User: How does this 80-residue minibinder sit on its target, a YKOF-related family protein from Candidatus Kryptonia?

Target: MAVALQISLYPLRQMDIIEPIDKVIDVFKSYGLETHVGSMSTLVYGDDEKVFKALQEAYAKASEFGEFVMVATLSNACPLPLKFDIK

Starting design: RRFLRVLPQAEHDLRGDMPPADFEEIAETFVMILEAADDEDGDADEDARIRRFIDFLFDAARRKSPRIRRLAERRLGRSR

A model of the two together, with the target as the first chain:
Amino acid sequence: MAVALQISLYPLRQMDIIEPIDKVIDVFKSYGLETHVGSMSTLVYGDDEKVFKALQEAYAKASEFGEFVMVATLSNACPLPLKFDIK
Amino acid sequence: RRFLRVLPQAEHDLRGDMPPADFEEIAETFVMILEAADDEDGDADEDARIRRFIDFLFDAARRKSPRIRRLAERRLGRSR
Repeated sequence: MAVALQISLYPLRQMDIIEPIDKVIDVFKSYGLETHVGSMSTLVYGDDEKVFKALQEAYAKASEFGEFVMVATLSNACPLPLKFDIK
Repeated sequence: RRFLRVLPQAEHDLRGDMPPADFEEIAETFVMILEAADDEDGDADEDARIRRFIDFLFDAARRKSPRIRRLAERRLGRSR
């Protein structure tokens, strides 16, 4: 079943918050999921088992850099790439 | 700076419902980063984006976190 995920990562008490964000994006791409990278948010679409597994691995990857707040929106209602032209 | 591109999404998320402690941690991290950016050579456009985001933090924090409000006011001279 398909799932749309919008994820934002806010690394805490770090001067370089971009590197953790980039590493998290790499995790989603490594699962072959359709990935649309915005500013701090990433839009991910694909099979629900893969999306959740990738999210768990992304959480683990972000944890390597320290503490963070991760904001996620999950929806099984719409195909993200066609509705959210991110440009 | 690359971090400037993330400010619109941060503003959106910080306006939403979140645990007050998470708001404080995120806001404090941005204040720290923005204080460092204020010491760098930047153009007027970047400075304006930073000031607008700090104005947003001040407005959002005045009901949620006096600590973050004081940090924003102290660092950037928000007081009038």

Expert: The structures and outcomes here are computed predictions, so real binding may differ. The binder's first two helices flank target Tyr10, on a strand. Helix 1 also reaches target Ile18, Asp22 and Met40, while helix 2 covers Val69 and the stretch from Leu12 to Ile17.

User: What happens with binder substitutions Glu25→Ala and Ala72→Leu?

Expert: Glu25 in helix 2 touches target Leu12 and forms a salt bridge with Arg13; Ala72 in helix 4 has no stable contact. The pair is predicted to impair binding greatly, leaving no reliable pose. Losing the bridge may matter, though neither substitution is isolated.

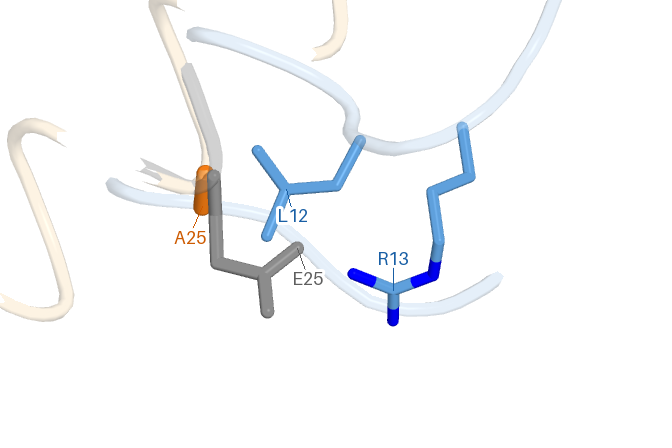
Glu25→Ala is overlaid on the parent pose near target Leu12 and Arg13, with the old side chain gray, the new orange and the target blue. In every panel, a dashed line is a polar contact in that particular model; only those that persist from model to model count as bonds in the text.

User: And Arg2→Gln with Gln9→Ala, in helix 1?

Expert: Arg2 meets target Ile18 and pairs with Asp22; Gln9 touches target Met40 and Ser41 and has a backbone hydrogen bond with Tyr10. Predicted binding is severely impaired, and placement becomes uncertain. Lost charge or lost packing could be responsible.

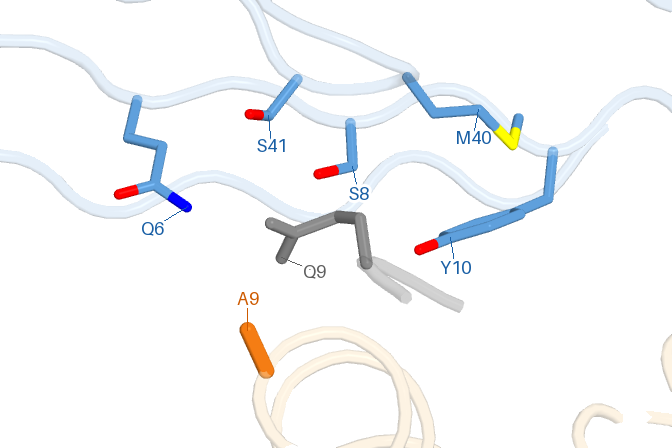
Gln9→Ala is overlaid on the parent pose near target Tyr10, Met40 and Ser41.

User: What about the binder's Asp22→Glu and Phe30→Leu?

Expert: In helix 2, Asp22 rests on target Val69, and Phe30 on Tyr10 and Ile17. This mutant is predicted to impair binding sharply and has no dependable pose. Leucine may fail to fill the aromatic ring's space, but glutamate could also contribute.

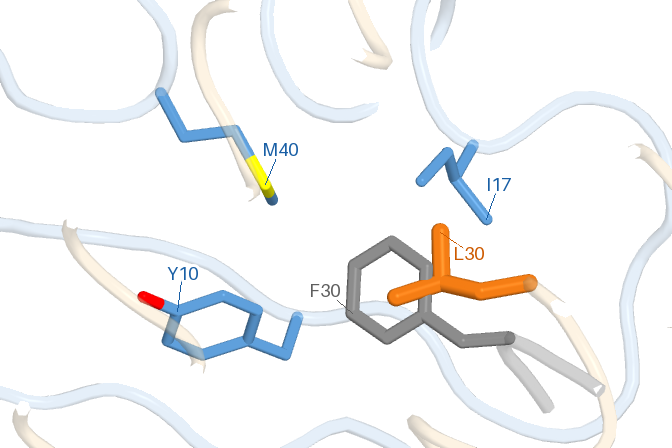
Phe30→Leu is overlaid on the parent pose near target Tyr10, Ile17 and Met40.

User: What does Ala10→Ser do?

Expert: Ala10 in helix 1 lies against target Tyr10. Serine is predicted to impair binding greatly, leaving the binder's position unresolved. A hydroxyl may be costly to bury against that ring.

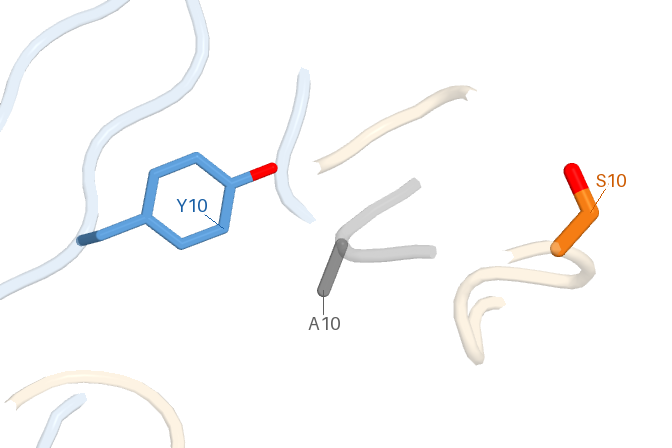
Ala10→Ser is overlaid on the parent pose beside target Tyr10.

User: And Arg2→Lys with Ala10→Pro?

Expert: Arg2 contacts target Ile18 and Asp22, and Ala10 contacts Tyr10. Modelled binding is heavily impaired, with no trustworthy arrangement. Lysine keeps the charge, whereas proline may disrupt helix 1, though their effects cannot be separated.

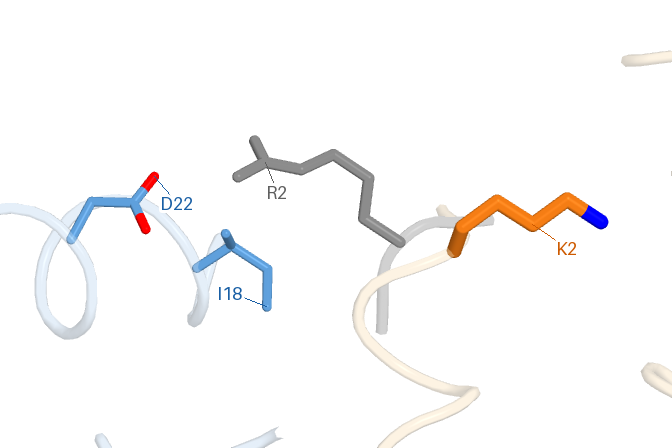
Arg2→Lys is overlaid on the parent pose near target Ile18 and Asp22.

User: How does Asp17→Asn fare?

Expert: This binder loop residue has no consistent target contact. Asparagine is predicted to impair binding, and the pose becomes uncertain. The contacts do not explain why.

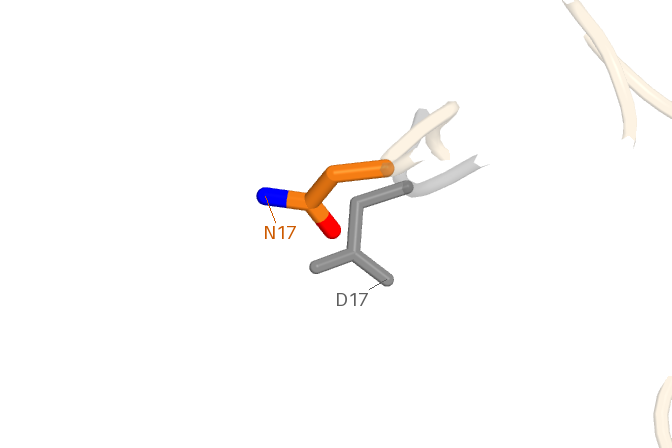
Asp17→Asn is shown with no target residue close enough to draw.

User: What about Asp22→Thr with Ile33→Leu?

Expert: Binder Asp22 touches target Val69, while Ile33, further along helix 2, touches Met15 and Ile17. Together the substitutions are predicted to improve binding, and this mutant becomes the parent sequence. Both keep their partners, and binder Phe3 gains contact with target Ile17. Either new side chain may fit its nonpolar patch better.

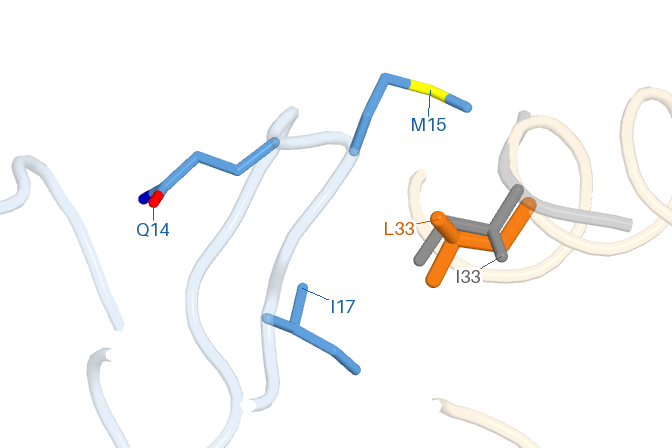
Ile33→Leu is shown beside target Gln14, Met15 and Ile17.

User: And Pro8→Phe with Ile26→Trp?

Expert: Pro8 in helix 1 grazes target Met40; Ile26 in helix 2 sits against target Tyr10 and Val69. The prediction is greatly impaired binding, without a reliable pose. Tryptophan may be too bulky, although replacing proline could also be costly.

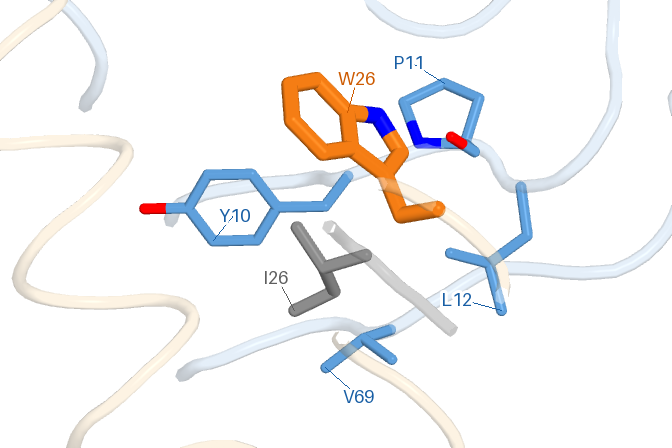
Ile26→Trp is shown with target Tyr10, Pro11, Leu12 and Val69.

User: What does Ala10→Phe do?

Expert: In this parent sequence, Ala10 both touches target Tyr10 and shares a backbone hydrogen bond with it. Phenylalanine is predicted to impair binding severely. Those contacts persist and binder Gln9 gains packing against Tyr10, but Arg2 loses its bridge to target Asp22, and Asp13 leaves target Val71. The larger ring may displace helix 1.

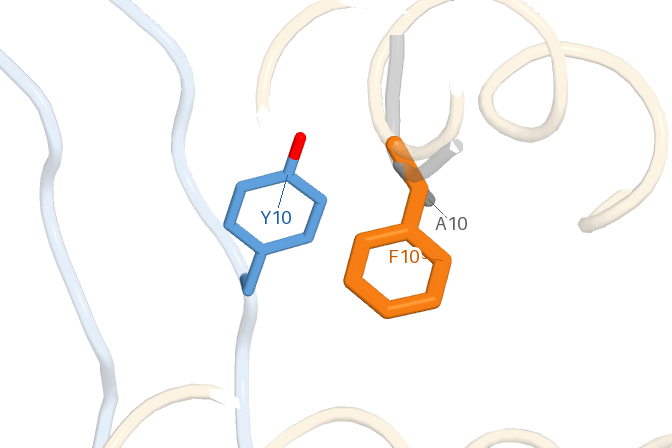
Ala10→Phe is shown against target Tyr10.

User: How about Glu25→Leu with Leu33→Lys?

Expert: Glu25 engages target Leu12 and Arg13, and Leu33 covers target Met15 and Ile17. Expected binding is greatly impaired, and no clear pose emerges. Removing a salt bridge and putting charge on a hydrophobic patch are both plausible causes.

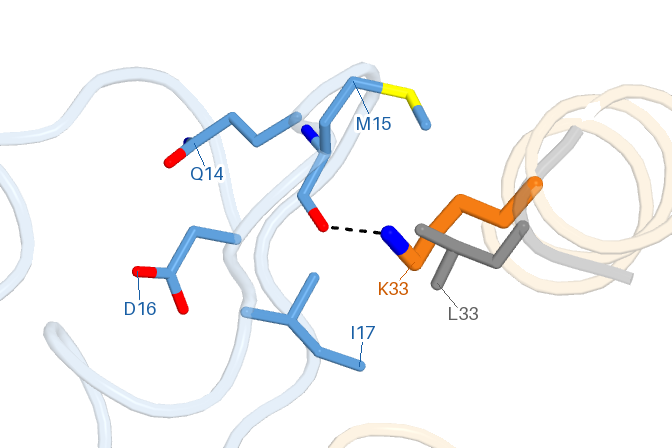
Leu33→Lys is shown near target Gln14, Met15, Asp16 and Ile17.

User: And Pro8→Met with Met32→Leu?

Expert: Pro8 brushes target Met40, while Met32 in helix 2 lies along target Arg13, Gln14 and Met15. The pair is predicted to impair binding sharply, with placement uncertain. Branched leucine may follow that loop less well than flexible methionine, but the proline substitution could be enough.

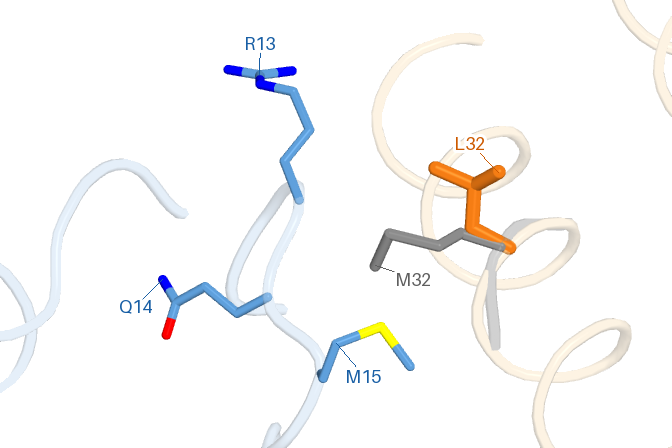
Met32→Leu is shown along target Arg13, Gln14 and Met15.

User: What happens with Glu25→Asp and Arg69→Leu?

Expert: Glu25 touches target Leu12 and bridges to Arg13; Arg69 in helix 4 has no lasting target contact. This mutant is predicted to improve binding and becomes the parent sequence. Asp25 keeps both interactions, and Leu69 gains none. A shorter acid might hold the bridge with less flexibility, or leucine might help the binder's fold.

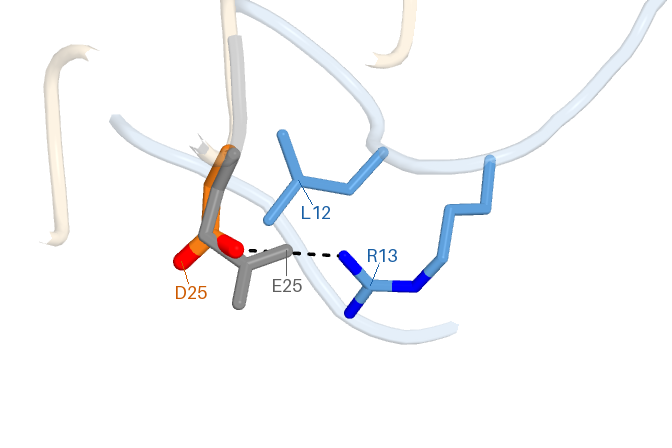
Glu25→Asp is shown beside target Leu12 and Arg13.

User: And Asp25→His?

Expert: Asp25 holds those same contacts with target Leu12 and Arg13. Histidine greatly impairs predicted binding. It still touches Leu12, but the salt bridge disappears and binder Thr29 loses its Leu12 contact, suggesting that negative charge helps anchor this loop.

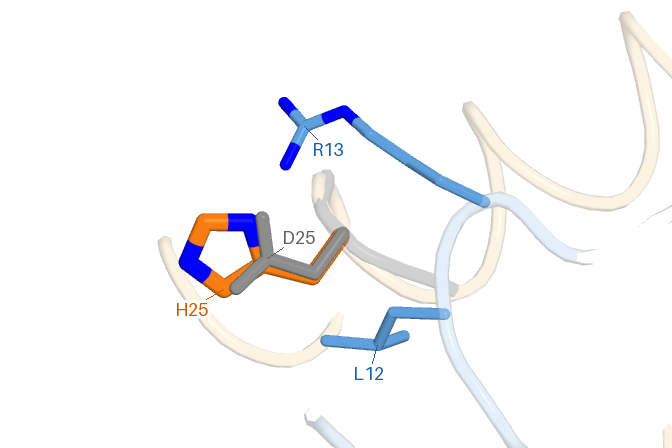
Asp25→His is shown beside target Leu12 and Arg13.

User: What about Arg5→Glu with Ile26→Leu?

Expert: Arg5 in helix 1 now forms a salt bridge with target Asp22, and Ile26 spans target Tyr10 and Val69. These substitutions are predicted to impair binding heavily. Glu5 only skims target Ser39 and Met40, while Leu26 keeps Tyr10 but loses Val69. Charge reversal and altered branching may each contribute.

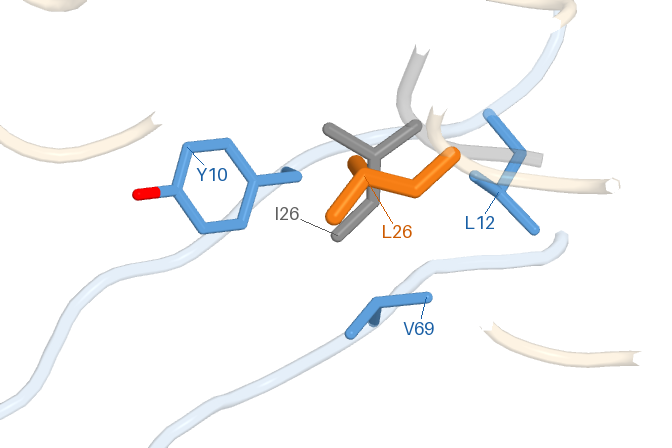
Ile26→Leu is shown with target Tyr10, Leu12 and Val69.

User: What does Pro8→Met do alone?

Expert: Pro8 lightly touches target Ser39 and Met40. Methionine is predicted to impair binding greatly. It only grazes Met40, and binder Phe3 loses target Ile17. Proline may matter by shaping helix 1 more than through direct contact.

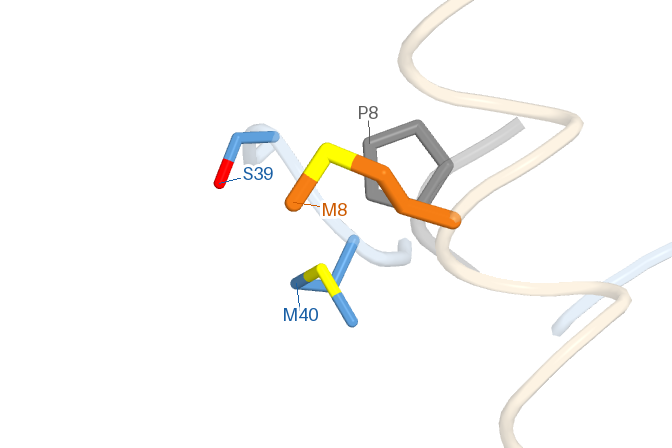
Pro8→Met is shown near target Ser39 and Met40.

User: How does Asp13→His fare?

Expert: Asp13 in helix 1 hydrogen-bonds to target Ser8 and Tyr10 and lies against Tyr10 and Val71. Histidine is predicted to improve binding and joins the parent sequence. It keeps all but the Ser8 bond. Binder Gln9 trades packing against target Ser41 for Tyr10, while Ala10 loses its Tyr10 packing. A mostly neutral ring may suit this partly nonpolar site better than a carboxylate.

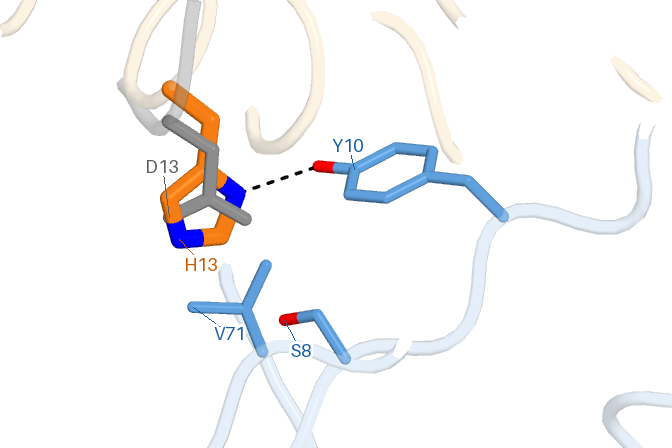
Asp13→His is shown with target Ser8, Tyr10 and Val71.

User: And Pro8→Ala with His13→Asp?

Expert: Pro8 skims target Ser39 and Met40, and His13 engages target Tyr10 and Val71. Computed binding is severely impaired. Ala8 keeps the light contacts, and Asp13 regains target Ser8 but loses Val71. Binder Gln9 and Ala10 recover their packing against target Ser41 and Tyr10, respectively. However, binder Phe3 leaves target Ile17, and the bridges from Arg2 to target Asp16 and Arg5 to target Asp22 break. Undoing the histidine probably costs something, and losing proline may shift the start of helix 1.

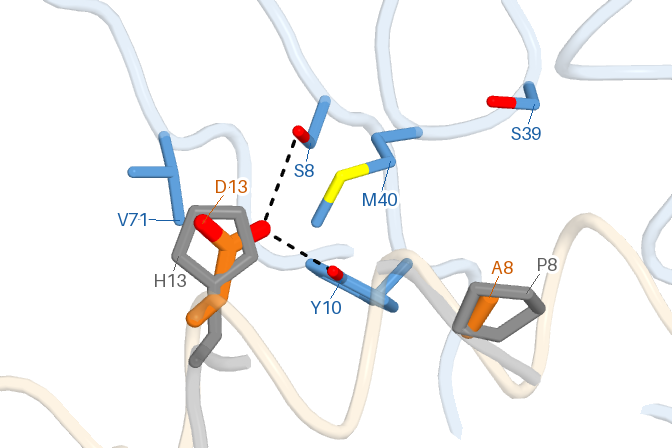
His13→Asp and Pro8→Ala are shown with target Ser8, Tyr10, Ser39, Met40 and Val71.

User: Which design comes out best?

Expert: The one carrying Asp13→His, Asp22→Thr, Glu25→Asp, Ile33→Leu and Arg69→Leu. Together these are predicted to improve binding greatly over the start, with a confidently modelled interface.

Final design: RRFLRVLPQAEHHLRGDMPPATFEDIAETFVMLLEAADDEDGDADEDARIRRFIDFLFDAARRKSPRILRLAERRLGRSR

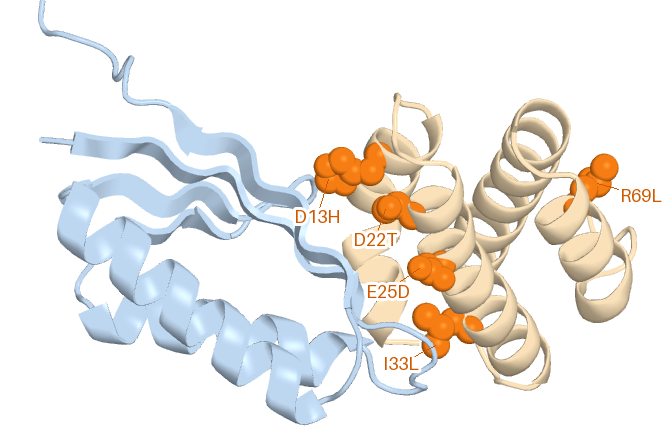
The final complex shows the target in pale blue and the binder in pale orange, with side chains that differ from the start as orange spheres.

User: What does this target want from a binder?

Expert: The predictions favor close packing around target Tyr10, from binder Gln9, a small Ala10, His13 and hydrophobic Ile26 and Phe30. Along helix 2, they favor an acid at 25 facing target Arg13, with Thr22 on target Val69, Thr29 and Met32 along the target loop, and Leu33 on target Met15 and Ile17. In helix 1, they favor keeping Pro8, with Phe3 against target Ile17 and arginines at 2 and 5 facing the target's aspartates.

The evidence is clearest at binder positions 8, 10, 13 and 25, where substitutions appear alone; the other interface preferences rest on paired substitutions or contacts only. The predictions argue against polar or bulky residues at 10, removing the complementary charges, and assuming that binder residues with little contact, such as Pro8 and Asp17, are free to change.